Client: This site on ketohydroxyglutarate aldolase from Actinophytocola xanthii offers small, mostly alanine-rich surfaces on two helices and their neighboring loops, with scattered charges. How does a nanobody hold on with so little to grasp?

The target sequence is: MERVTVTIEDGADFSTVVEALRRAGFTVAEPLETLGVVTGTVERDALASLSAVPGVSDVERQYEIQLPPPDAPVQ

The starting nanobody is: DVQLVESGGGLVQPGGSLRLSCAYSGSIIEPLFMDWYRQAPGKERELVAGILRGSTGYADSTNYADSVKGRFTISRDSAKNTVYLQMNSLKPEDTAVYYCNAFVVTRFSSYDYWGQGTQVTVSS

Computed backbone of the complex, before any changes:
């Protein structure tokens, strides 16, 4: 299995795109809707299929999530 | 709206072959997936084979249940909006109603469409 980060287009419906990703073989670990990103895992053979999902702008292999620290102040 | 028309089911002897067809018509949005499921009496419906439409410049992606690998082949004729399931080396345990499923997705909405099913019976 591969850890991936999927970036979802502005203006696309986040939950709709995530559901389509699940149908394409993506197992969701963390939906980060405010960042337009969802992290999870997929089998290596299905990795290329994630970018065929409408509303996906990028798929990055490996664990490269750009998250704010969990204890960061909210402005 | 979207319609799925299944054909090709029937009665066949063990070791025989059948080809199922599923024609998609209706809406202007092409499905992202077209899959075959089957349901035997008293059992839950299970995925048999699936085909994901390839992105621009890439071939379609296919997948299969372990129980049919090497015996069944899913394929697509994009000019006819039709997906086929070639079933070879059929066994009595392949007896089931086979359903075509199409998953249509946009950036805003997703929809599942199902055919009515076609019976496949493998018996002497």
């Amino acid at each position: 299995m591969e850890r991936v980060t999927v970036t979802i287009e502005d203006g696309a419906d986040f939950s709709t795109v995530v559901e389509a990703l699940r149908r394409a073989g993506f197992t969701v670990a963390e939906p980060l809707e405010t960042l337009g990103v969802v992290t999870g895992t997929v089998e290596r053979d299905a990795l290329a299929s994630l970018s065929a999902v409408p509303g996906v702008s990028d798929v990055e292999r490996q664990y490269e999530i750009q998250l704010p620290p969990p204890d960061a102040p909210v402005q | 709206d979207v319609q799925l028309v299944e054909s090709g089911g029937g009665l066949v002897q063990p070791g025989g072959s059948l080809r199922l067809s599923c024609a998609y018509s209706g809406s202007i949005i092409e499905p992202l997936f077209m899959d075959w499921y089957r349901q035997a009496p008293g059992k839950e419906r299970e995925l048999v084979a699936g085909i994901l439409r390839g992105s621009t410049g890439y071939a379609d992606s296919t997948n299969y249940a372990d129980s049919v690998k090497g015996r069944f082949t899913i394929s697509r004729d994009s000019a006819k909006n039709t997906v086929y399931l070639q079933m070879n080396s059929l066994k009595p345990e392949d007896t089931a109603v086979y359903y075509c499923n199409a998953f249509v997705v946009t950036r805003f909405s997703s929809y599942d469409y199902w055919g009515q099913g076609t019976q496949v019976t493998v018996s002497s």

Consultant: It has to fit shallow nonpolar patches while satisfying nearby polar groups. All the structures and effects I describe come from computer modelling, with nothing measured. Numbering is sequential along each chain, not an antibody scheme, and every substitution is in the binder.

Client: The first design has Phe103 to Tyr, Arg107 to Ala and Ser109 to Thr, all in CDR3. Phe103 packs on target Ala20 and Arg23, and Ser109 grazes Thr16. Arg107 salt-bridges target Glu9, hydrogen-bonds to the Asp10 and Asp13 backbones, and touches Ala12 and Pro54. Is affinity gained or lost?

Consultant: Neither; predicted affinity is about conserved, so the start remains the current lead. Tyr103 and Thr109 keep the old contacts. Ala107 retains only target Ala12 and the backbone-to-backbone bond with Asp13, suggesting the salt bridge is dispensable.

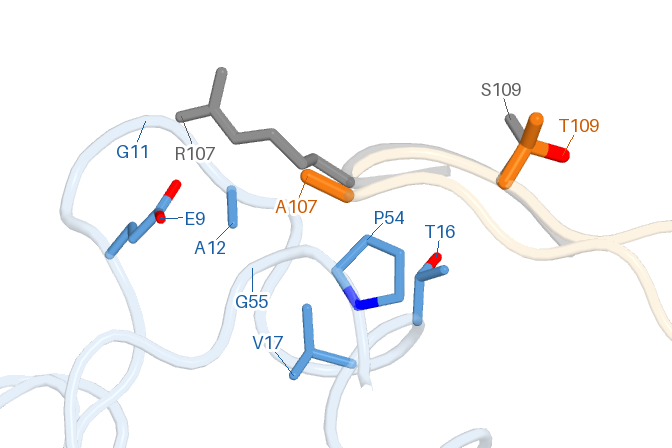
Arg107 to Ala and Ser109 to Thr near target Glu9 and Thr16, with old side chains gray, new ones orange and target residues blue. Dashes in these pictures mark polar contacts in a single prediction; the text goes by what most predictions agree on, which may be fewer bonds.

Client: Would Asp35 to Glu, Leu52 to Phe and Phe108 to Trp strengthen the grip? Asp35 in CDR1 brushes target Arg23, Leu52 in CDR2 rests on Ser49, and the Phe108 backbone hydrogen-bonds to Thr16.

Consultant: No, modelled binding stays roughly where it was, and the lead stands. The longer Glu35 salt-bridges target Arg23, Phe52 adds Ala24, and Trp108 bonds to the Gly11 backbone. These extra contacts don't explain the level result.

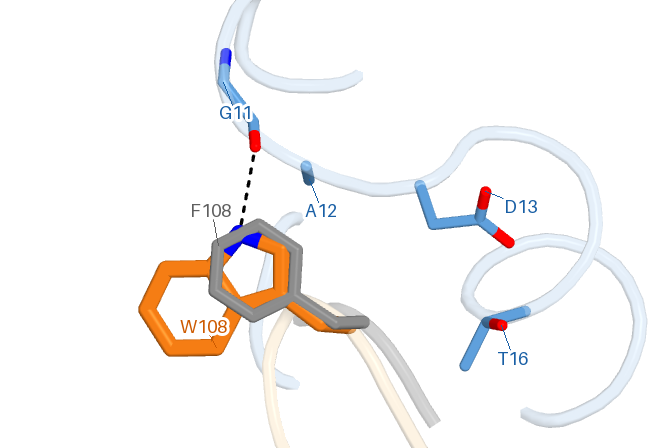
Phe108 to Trp beside target Gly11, Asp13 and Thr16.

Client: What happens with Asp35 to Arg, Ser55 to Asp and Phe103 to Asp? Ser55 in CDR2 touches target Ala52, while the other two meet Arg23.

Consultant: Predicted binding deteriorates, with no dependable placement on the target. Arg35 may repel target Arg23, and the aspartates would put charge against alanines.

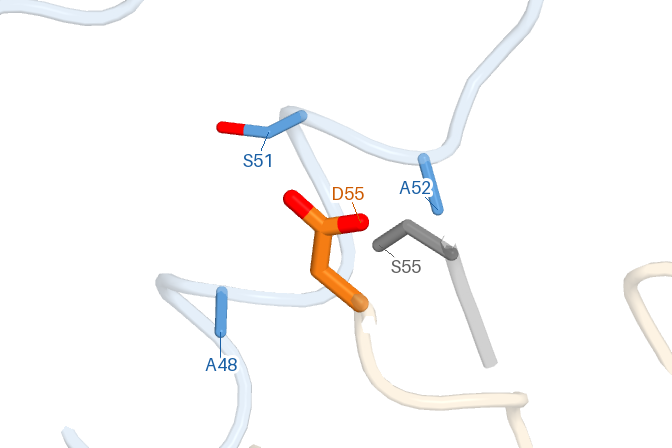
Ser55 to Asp near target Ala48, Ser51 and Ala52.

Client: Where do Leu52 to Lys and Ser110 to Pro land against the current lead? Leu52 covers target Ser49, and Ser110 skims Thr16.

Consultant: Below it in the predictions, with the pose uncertain. Lysine may bury a charge, or proline may constrain CDR3.

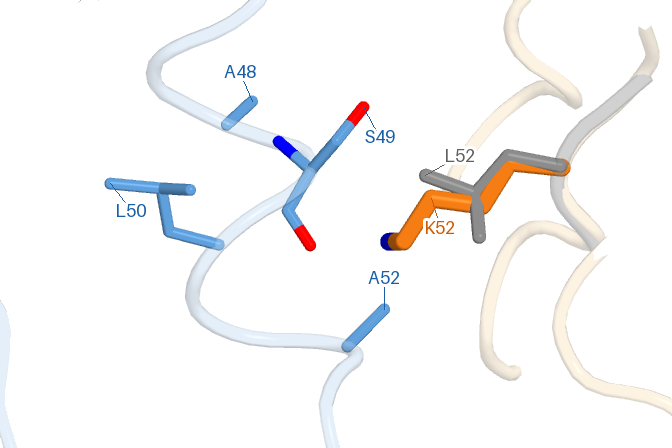
Leu52 to Lys by target Ser49, overlaid on the lead's pose.

Client: Is binding enhanced by Phe103 to Tyr, Arg107 to Lys and Asp112 to Val? Phe103 lies on target Arg23, Arg107 pairs with Glu9, and Asp112 in CDR3 salt-bridges Arg23.

Consultant: No, it is predicted to diminish, and no clear pose emerges. Tyr103 was tolerated earlier, as was losing Arg107, so I suspect removing the Asp112 charge.

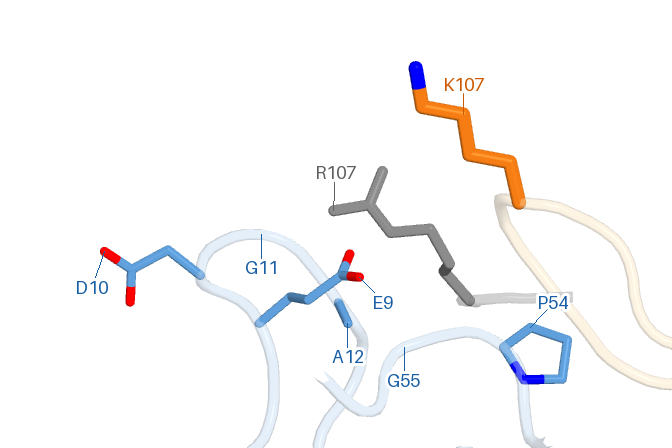
Arg107 to Lys near target Glu9 and Ala12, overlaid on the lead's pose.

Client: Do Arg107 to Gly, Ser109 to Thr and Ser110 to Pro gain or lose affinity? Arg107 lies along target Glu9 and Ala12, and both serines graze Thr16.

Consultant: They lose predicted affinity and a reliable pose. Glycine and proline could each disturb the loop that presents its backbone to target Asp13.

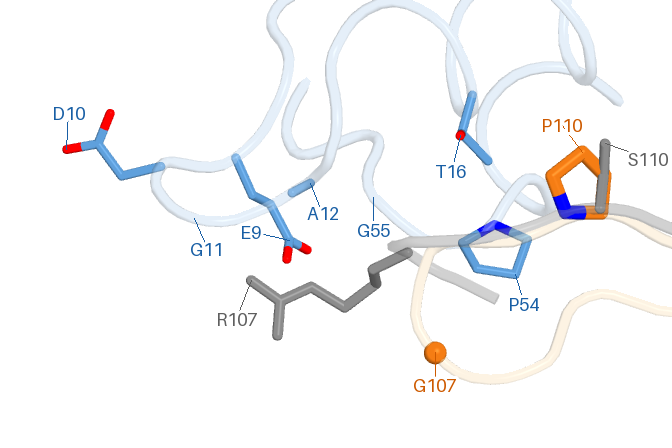
Arg107 to Gly and Ser110 to Pro near target Ala12 and Thr16, overlaid on the lead's pose.

Client: Would Gly54 to Ala, Phe103 to Gln and Phe108 to Tyr tighten the hold? Gly54 in CDR2 has no lasting contact, Phe103 covers target Ala20 and Arg23, and Phe108 bonds to Thr16.

Consultant: Yes, modelled binding strengthens, and this becomes the current lead. Gln103 hydrogen-bonds to target Arg23 and packs against it, but leaves Ala20. Tyr108 keeps the backbone bond, and Arg107 slips off target Pro54. Ala54 still makes no steady contact, though it might stiffen CDR2. No single substitution can take the credit.

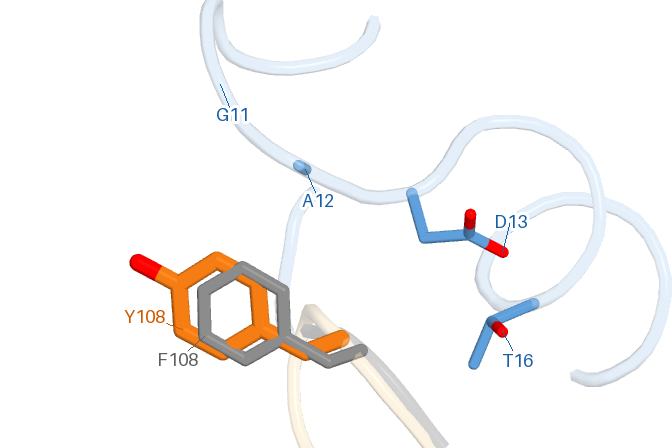
Phe108 to Tyr beside target Asp13 and Thr16.

Client: From that lead, what happens with Leu32 to Asn, Tyr108 to Phe and Ser109 to Arg? Leu32 in CDR1 packs on target Ala52 and Val53, Tyr108 bonds to Thr16, and Ser109 brushes it.

Consultant: Predicted binding deteriorates sharply, leaving the pose unresolved. Polar asparagine is probably a poor cover for that nonpolar patch.

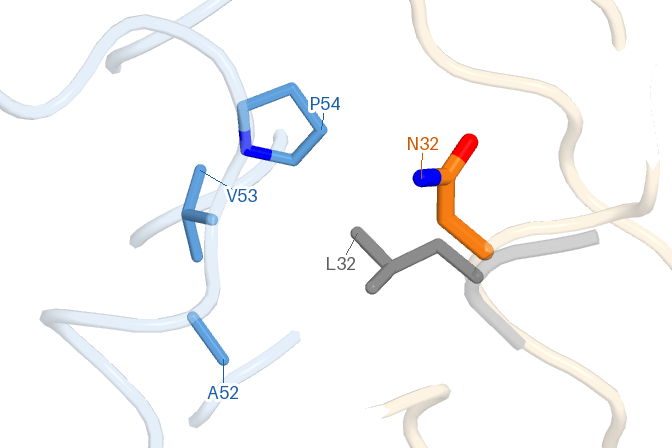
Leu32 to Asn against target Ala52, Val53 and Pro54.

Client: Where do Leu32 to Tyr, Ser110 to Gln and Asp112 to Gln land? Leu32 sits on target Ala52 and Val53; here Ser110 just reaches Thr16, and Asp112 just reaches Arg23.

Consultant: Far below the lead, by prediction, with no settled pose. Tyrosine may be too bulky, and Gln112 gives up the charge that complements target Arg23.

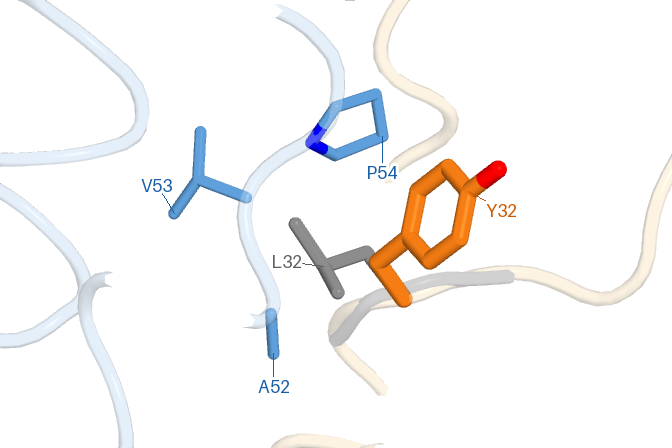
Leu32 to Tyr by target Ala52 and Val53, overlaid on the lead's pose.

Client: Do Leu32 to Asn, Val105 to Ile and Ser109 to Met enhance binding? Leu32 contacts target Ala52 and Val53, Val105 in CDR3 rests on Pro54, and Ser109 skims Thr16.

Consultant: No, computed binding is greatly diminished and the placement is unreliable. Asn32 recurs with different companions, which strengthens the suspicion against it.

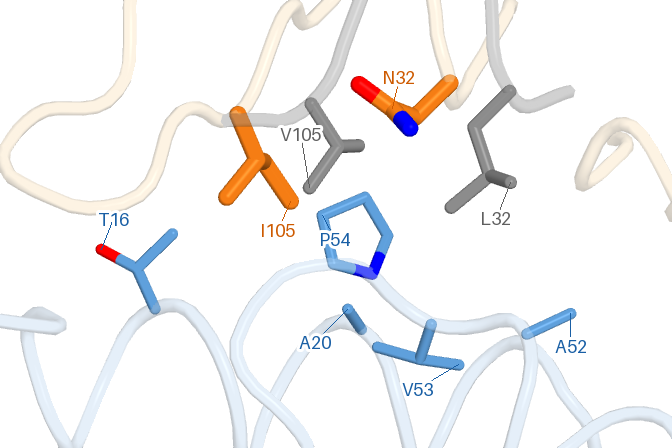
Val105 to Ile and Leu32 to Asn around target Ala52, Val53 and Pro54.

Client: Is affinity gained or lost with Leu32 to Tyr, Tyr58 to Leu and Tyr108 to Gln? Leu32 covers target Ala52 and Val53, Tyr58 in CDR2 covers Ala48, and Tyr108 bonds to Thr16.

Consultant: Much predicted affinity is lost, along with a credible pose. Tyr32 is again suspect, though two aromatic rings also disappear.

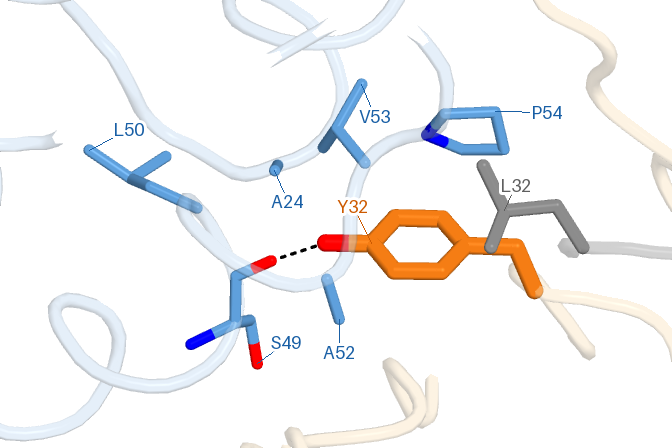
Leu32 to Tyr near target Ala52, Val53 and Pro54.

Client: Would Ser55 to His, Ser109 to Gly and Ser110 to Phe strengthen the grip? Ser55 lightly touches target Ser51 and Ala52, and the others lightly touch Thr16.

Consultant: No, the modelled grip is far weaker, without a definite pose. Rings may not fit where small serines approach the target's helices.

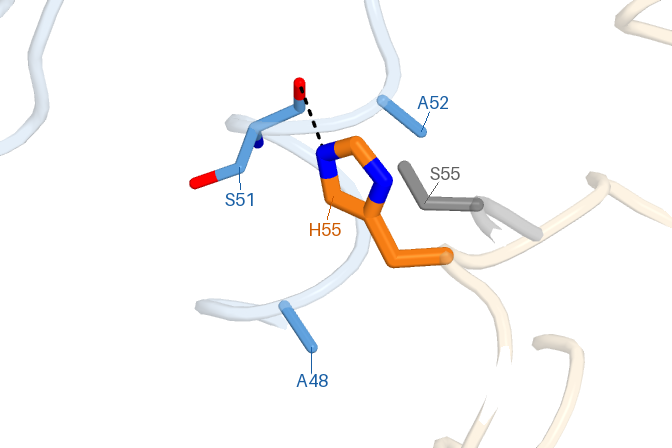
Ser55 to His near target Ser51 and Ala52.

Client: What happens with Met34 to Val and Gln103 to Phe? Met34 in CDR1 has no steady target contact, and Gln103 hydrogen-bonds to target Arg23.

Consultant: Predicted binding improves, making this the current lead. Phe103 again spans target Ala20 and Arg23. In CDR2, Ala54 now packs on target Ala48, Ser55 pairs backbones with it, and the Arg53 backbone bonds to Ser49. Phe33 leaves target Ala24, and Asp35 loses a salt bridge to Arg23. Val34 stays off the target, so it may help by reseating the loops.

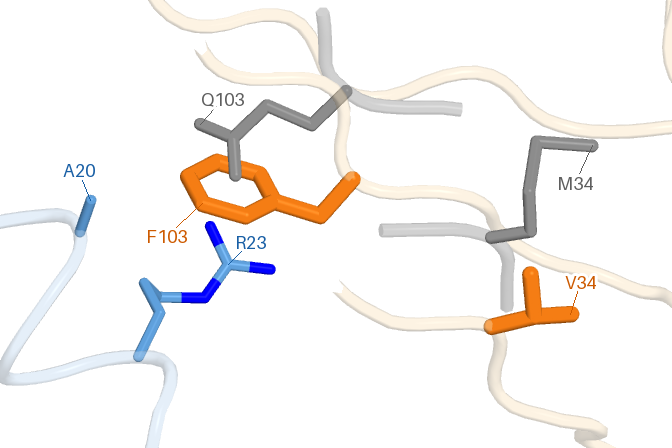
Gln103 to Phe and Met34 to Val, with target Ala20 and Arg23.

Client: Where do Ala54 to Tyr, Ser55 to Gly and Tyr58 to Lys land against this lead? All three original residues contact target Ala48.

Consultant: Far below it in the modelling, with no trustworthy pose. Added bulk, flexibility and charge together probably undo the close fit around that alanine.

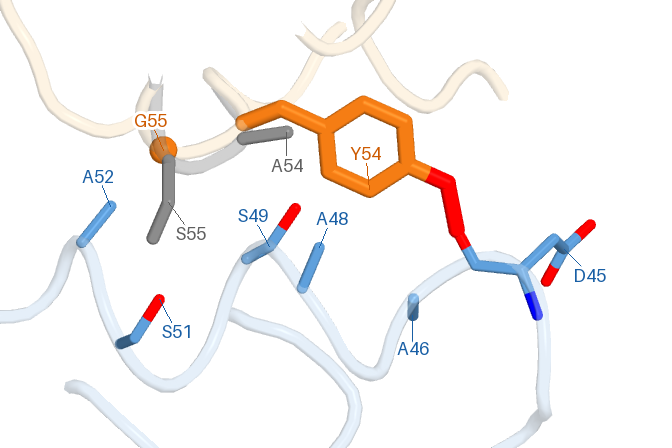
Ala54 to Tyr and Ser55 to Gly around target Ala48.

Client: Is binding enhanced by Thr106 to Trp and Arg107 to His? Thr106 in CDR3 grazes target Thr16 and Pro54, while Arg107 meets Glu9, Ala12, Asp13 and Pro54.

Consultant: No, it is predicted to fall steeply, and the pose is in doubt. Two adjacent rings may crowd the loop against the target.

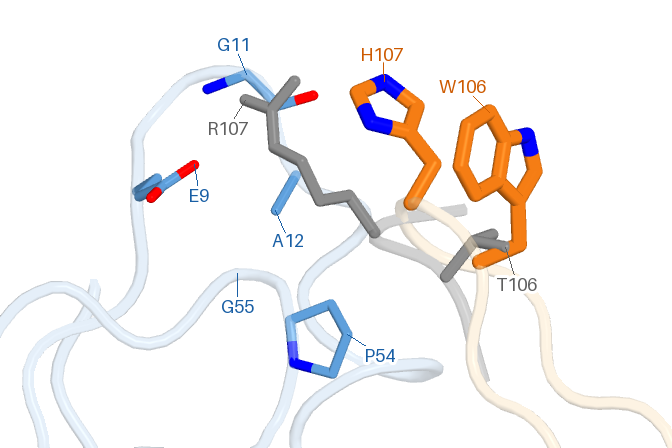
Thr106 to Trp and Arg107 to His near target Glu9 and Pro54, overlaid on the lead's pose.

Client: Do Leu32 to Phe, Leu52 to Ile and Ser109 to Thr gain or lose affinity? Leu32 packs on target Ala52 and Val53, Leu52 on Ala24 and Ser49, and Ser109 brushes Thr16.

Consultant: They lose heavily in the predictions, with no firm placement. Both leucine replacements are nonpolar, so shape probably matters as well as hydrophobicity.

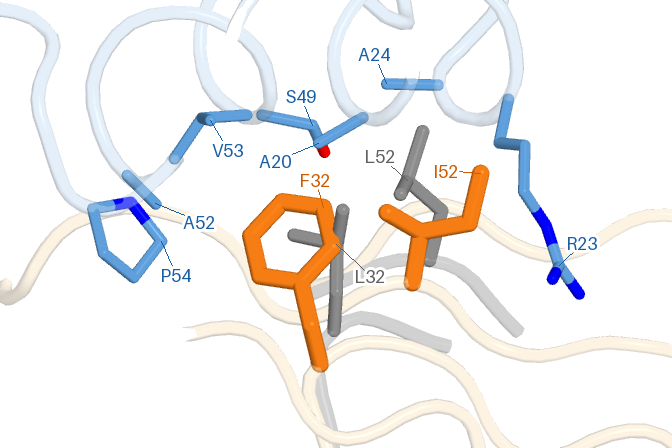
Leu32 to Phe and Leu52 to Ile near target Ala24, Ser49 and Ala52.

Client: Would Leu52 to Val and Asp112 to Tyr strengthen binding? Leu52 bridges target Ala24 and Ser49, and Asp112 pairs with Arg23.

Consultant: No, expected binding weakens greatly, and the pose is unclear. Valine may fall short of a surface that leucine and phenylalanine reach, and tyrosine cannot form the salt bridge.

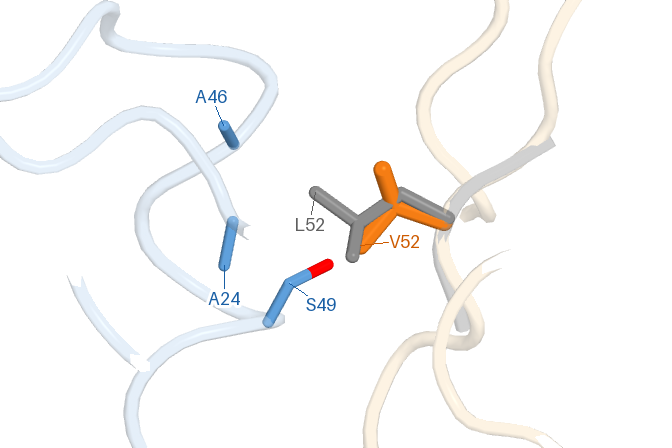
Leu52 to Val near target Ala24 and Ser49, overlaid on the lead's pose.

Client: What happens with Leu32 to Ile, Thr106 to Ser and Ser109 to Gly? Leu32 rests on target Ala52 and Val53, and the other two skim Thr16.

Consultant: Predicted binding deteriorates severely, with no convincing pose. Isoleucine branches nearer the backbone and may pack differently, or CDR3 may become too loose.

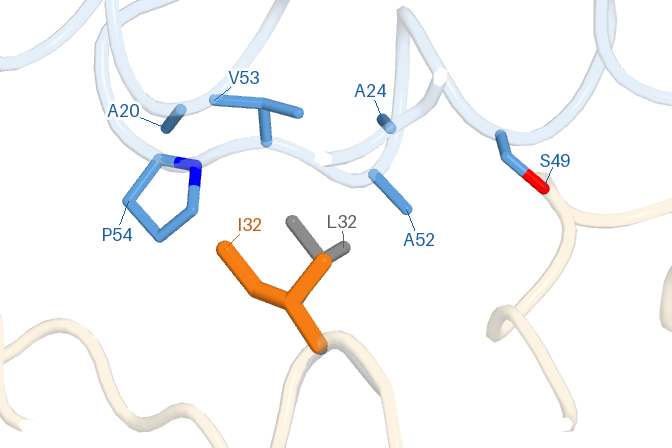
Leu32 to Ile near target Ala52 and Val53, overlaid on the lead's pose.

Client: Where do Phe33 to Ile, Arg107 to Glu and Ser110 to Gly land? Phe33 in CDR1 packs on target Arg23, Arg107 salt-bridges Glu9 and touches Ala12, Asp13 and Pro54, and Ser110 grazes Thr16.

Consultant: Above the lead in the predictions, so all three are kept. Ile33 and Gly110 preserve the old contacts. Glu107 keeps target Ala12 and the Asp13 backbone bond, but leaves Pro54 and puts like charge near Glu9. The contacts don't explain the gain, although Gly110 might relax the loop.

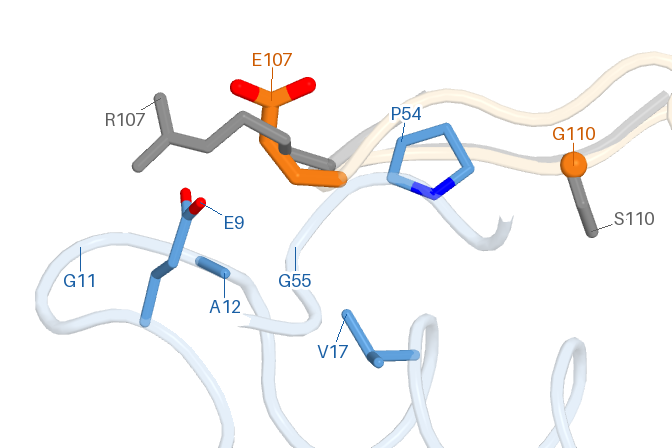
Arg107 to Glu and Ser110 to Gly near target Glu9 and Ala12.

Client: Which design is best overall?

Consultant: That one, carrying Ile33, Val34, Ala54, Glu107, Tyr108 and Gly110. Its predicted binding is far better than the start's, though the modelled interface is only moderately certain.

Its sequence is: DVQLVESGGGLVQPGGSLRLSCAYSGSIIEPLIVDWYRQAPGKERELVAGILRASTGYADSTNYADSVKGRFTISRDSAKNTVYLQMNSLKPEDTAVYYCNAFVVTEYSGYDYWGQGTQVTVSS

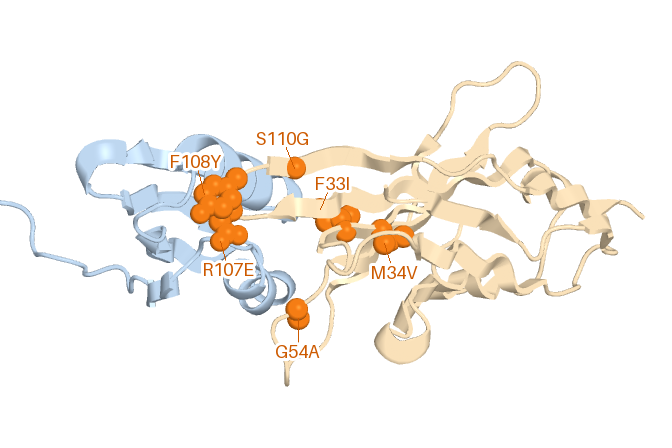
The final complex, target pale blue and binder pale orange, with side chains that differ from the start as orange spheres.

Client: So what does this target want from a binder?

Consultant: The predictions favor closely fitted nonpolar side chains: Leu32 on target Ala52 and Val53, Leu52 on Ala24 and Ser49, Val105 on Ala20 and Pro54, and small Ala54 with aromatic Tyr58 on Ala48. Target Arg23 suits an acidic partner, Asp112, with Ile33 and Phe103 packed alongside, though tyrosine and glutamine are also tolerated at 103.

Backbone hydrogen bonds supply the rest, from binder positions 53 and 55 to target Ser49 and Ala48, and from 107 and 108 to Asp13 and Thr16. A positive charge facing target Glu9 appears unnecessary.

The predictions discourage replacing Leu32, Ser55 or Asp112, putting lysine, isoleucine or valine at 52, and putting proline or bulk at 110. Those substitutions always came with others, so each warning is an inference.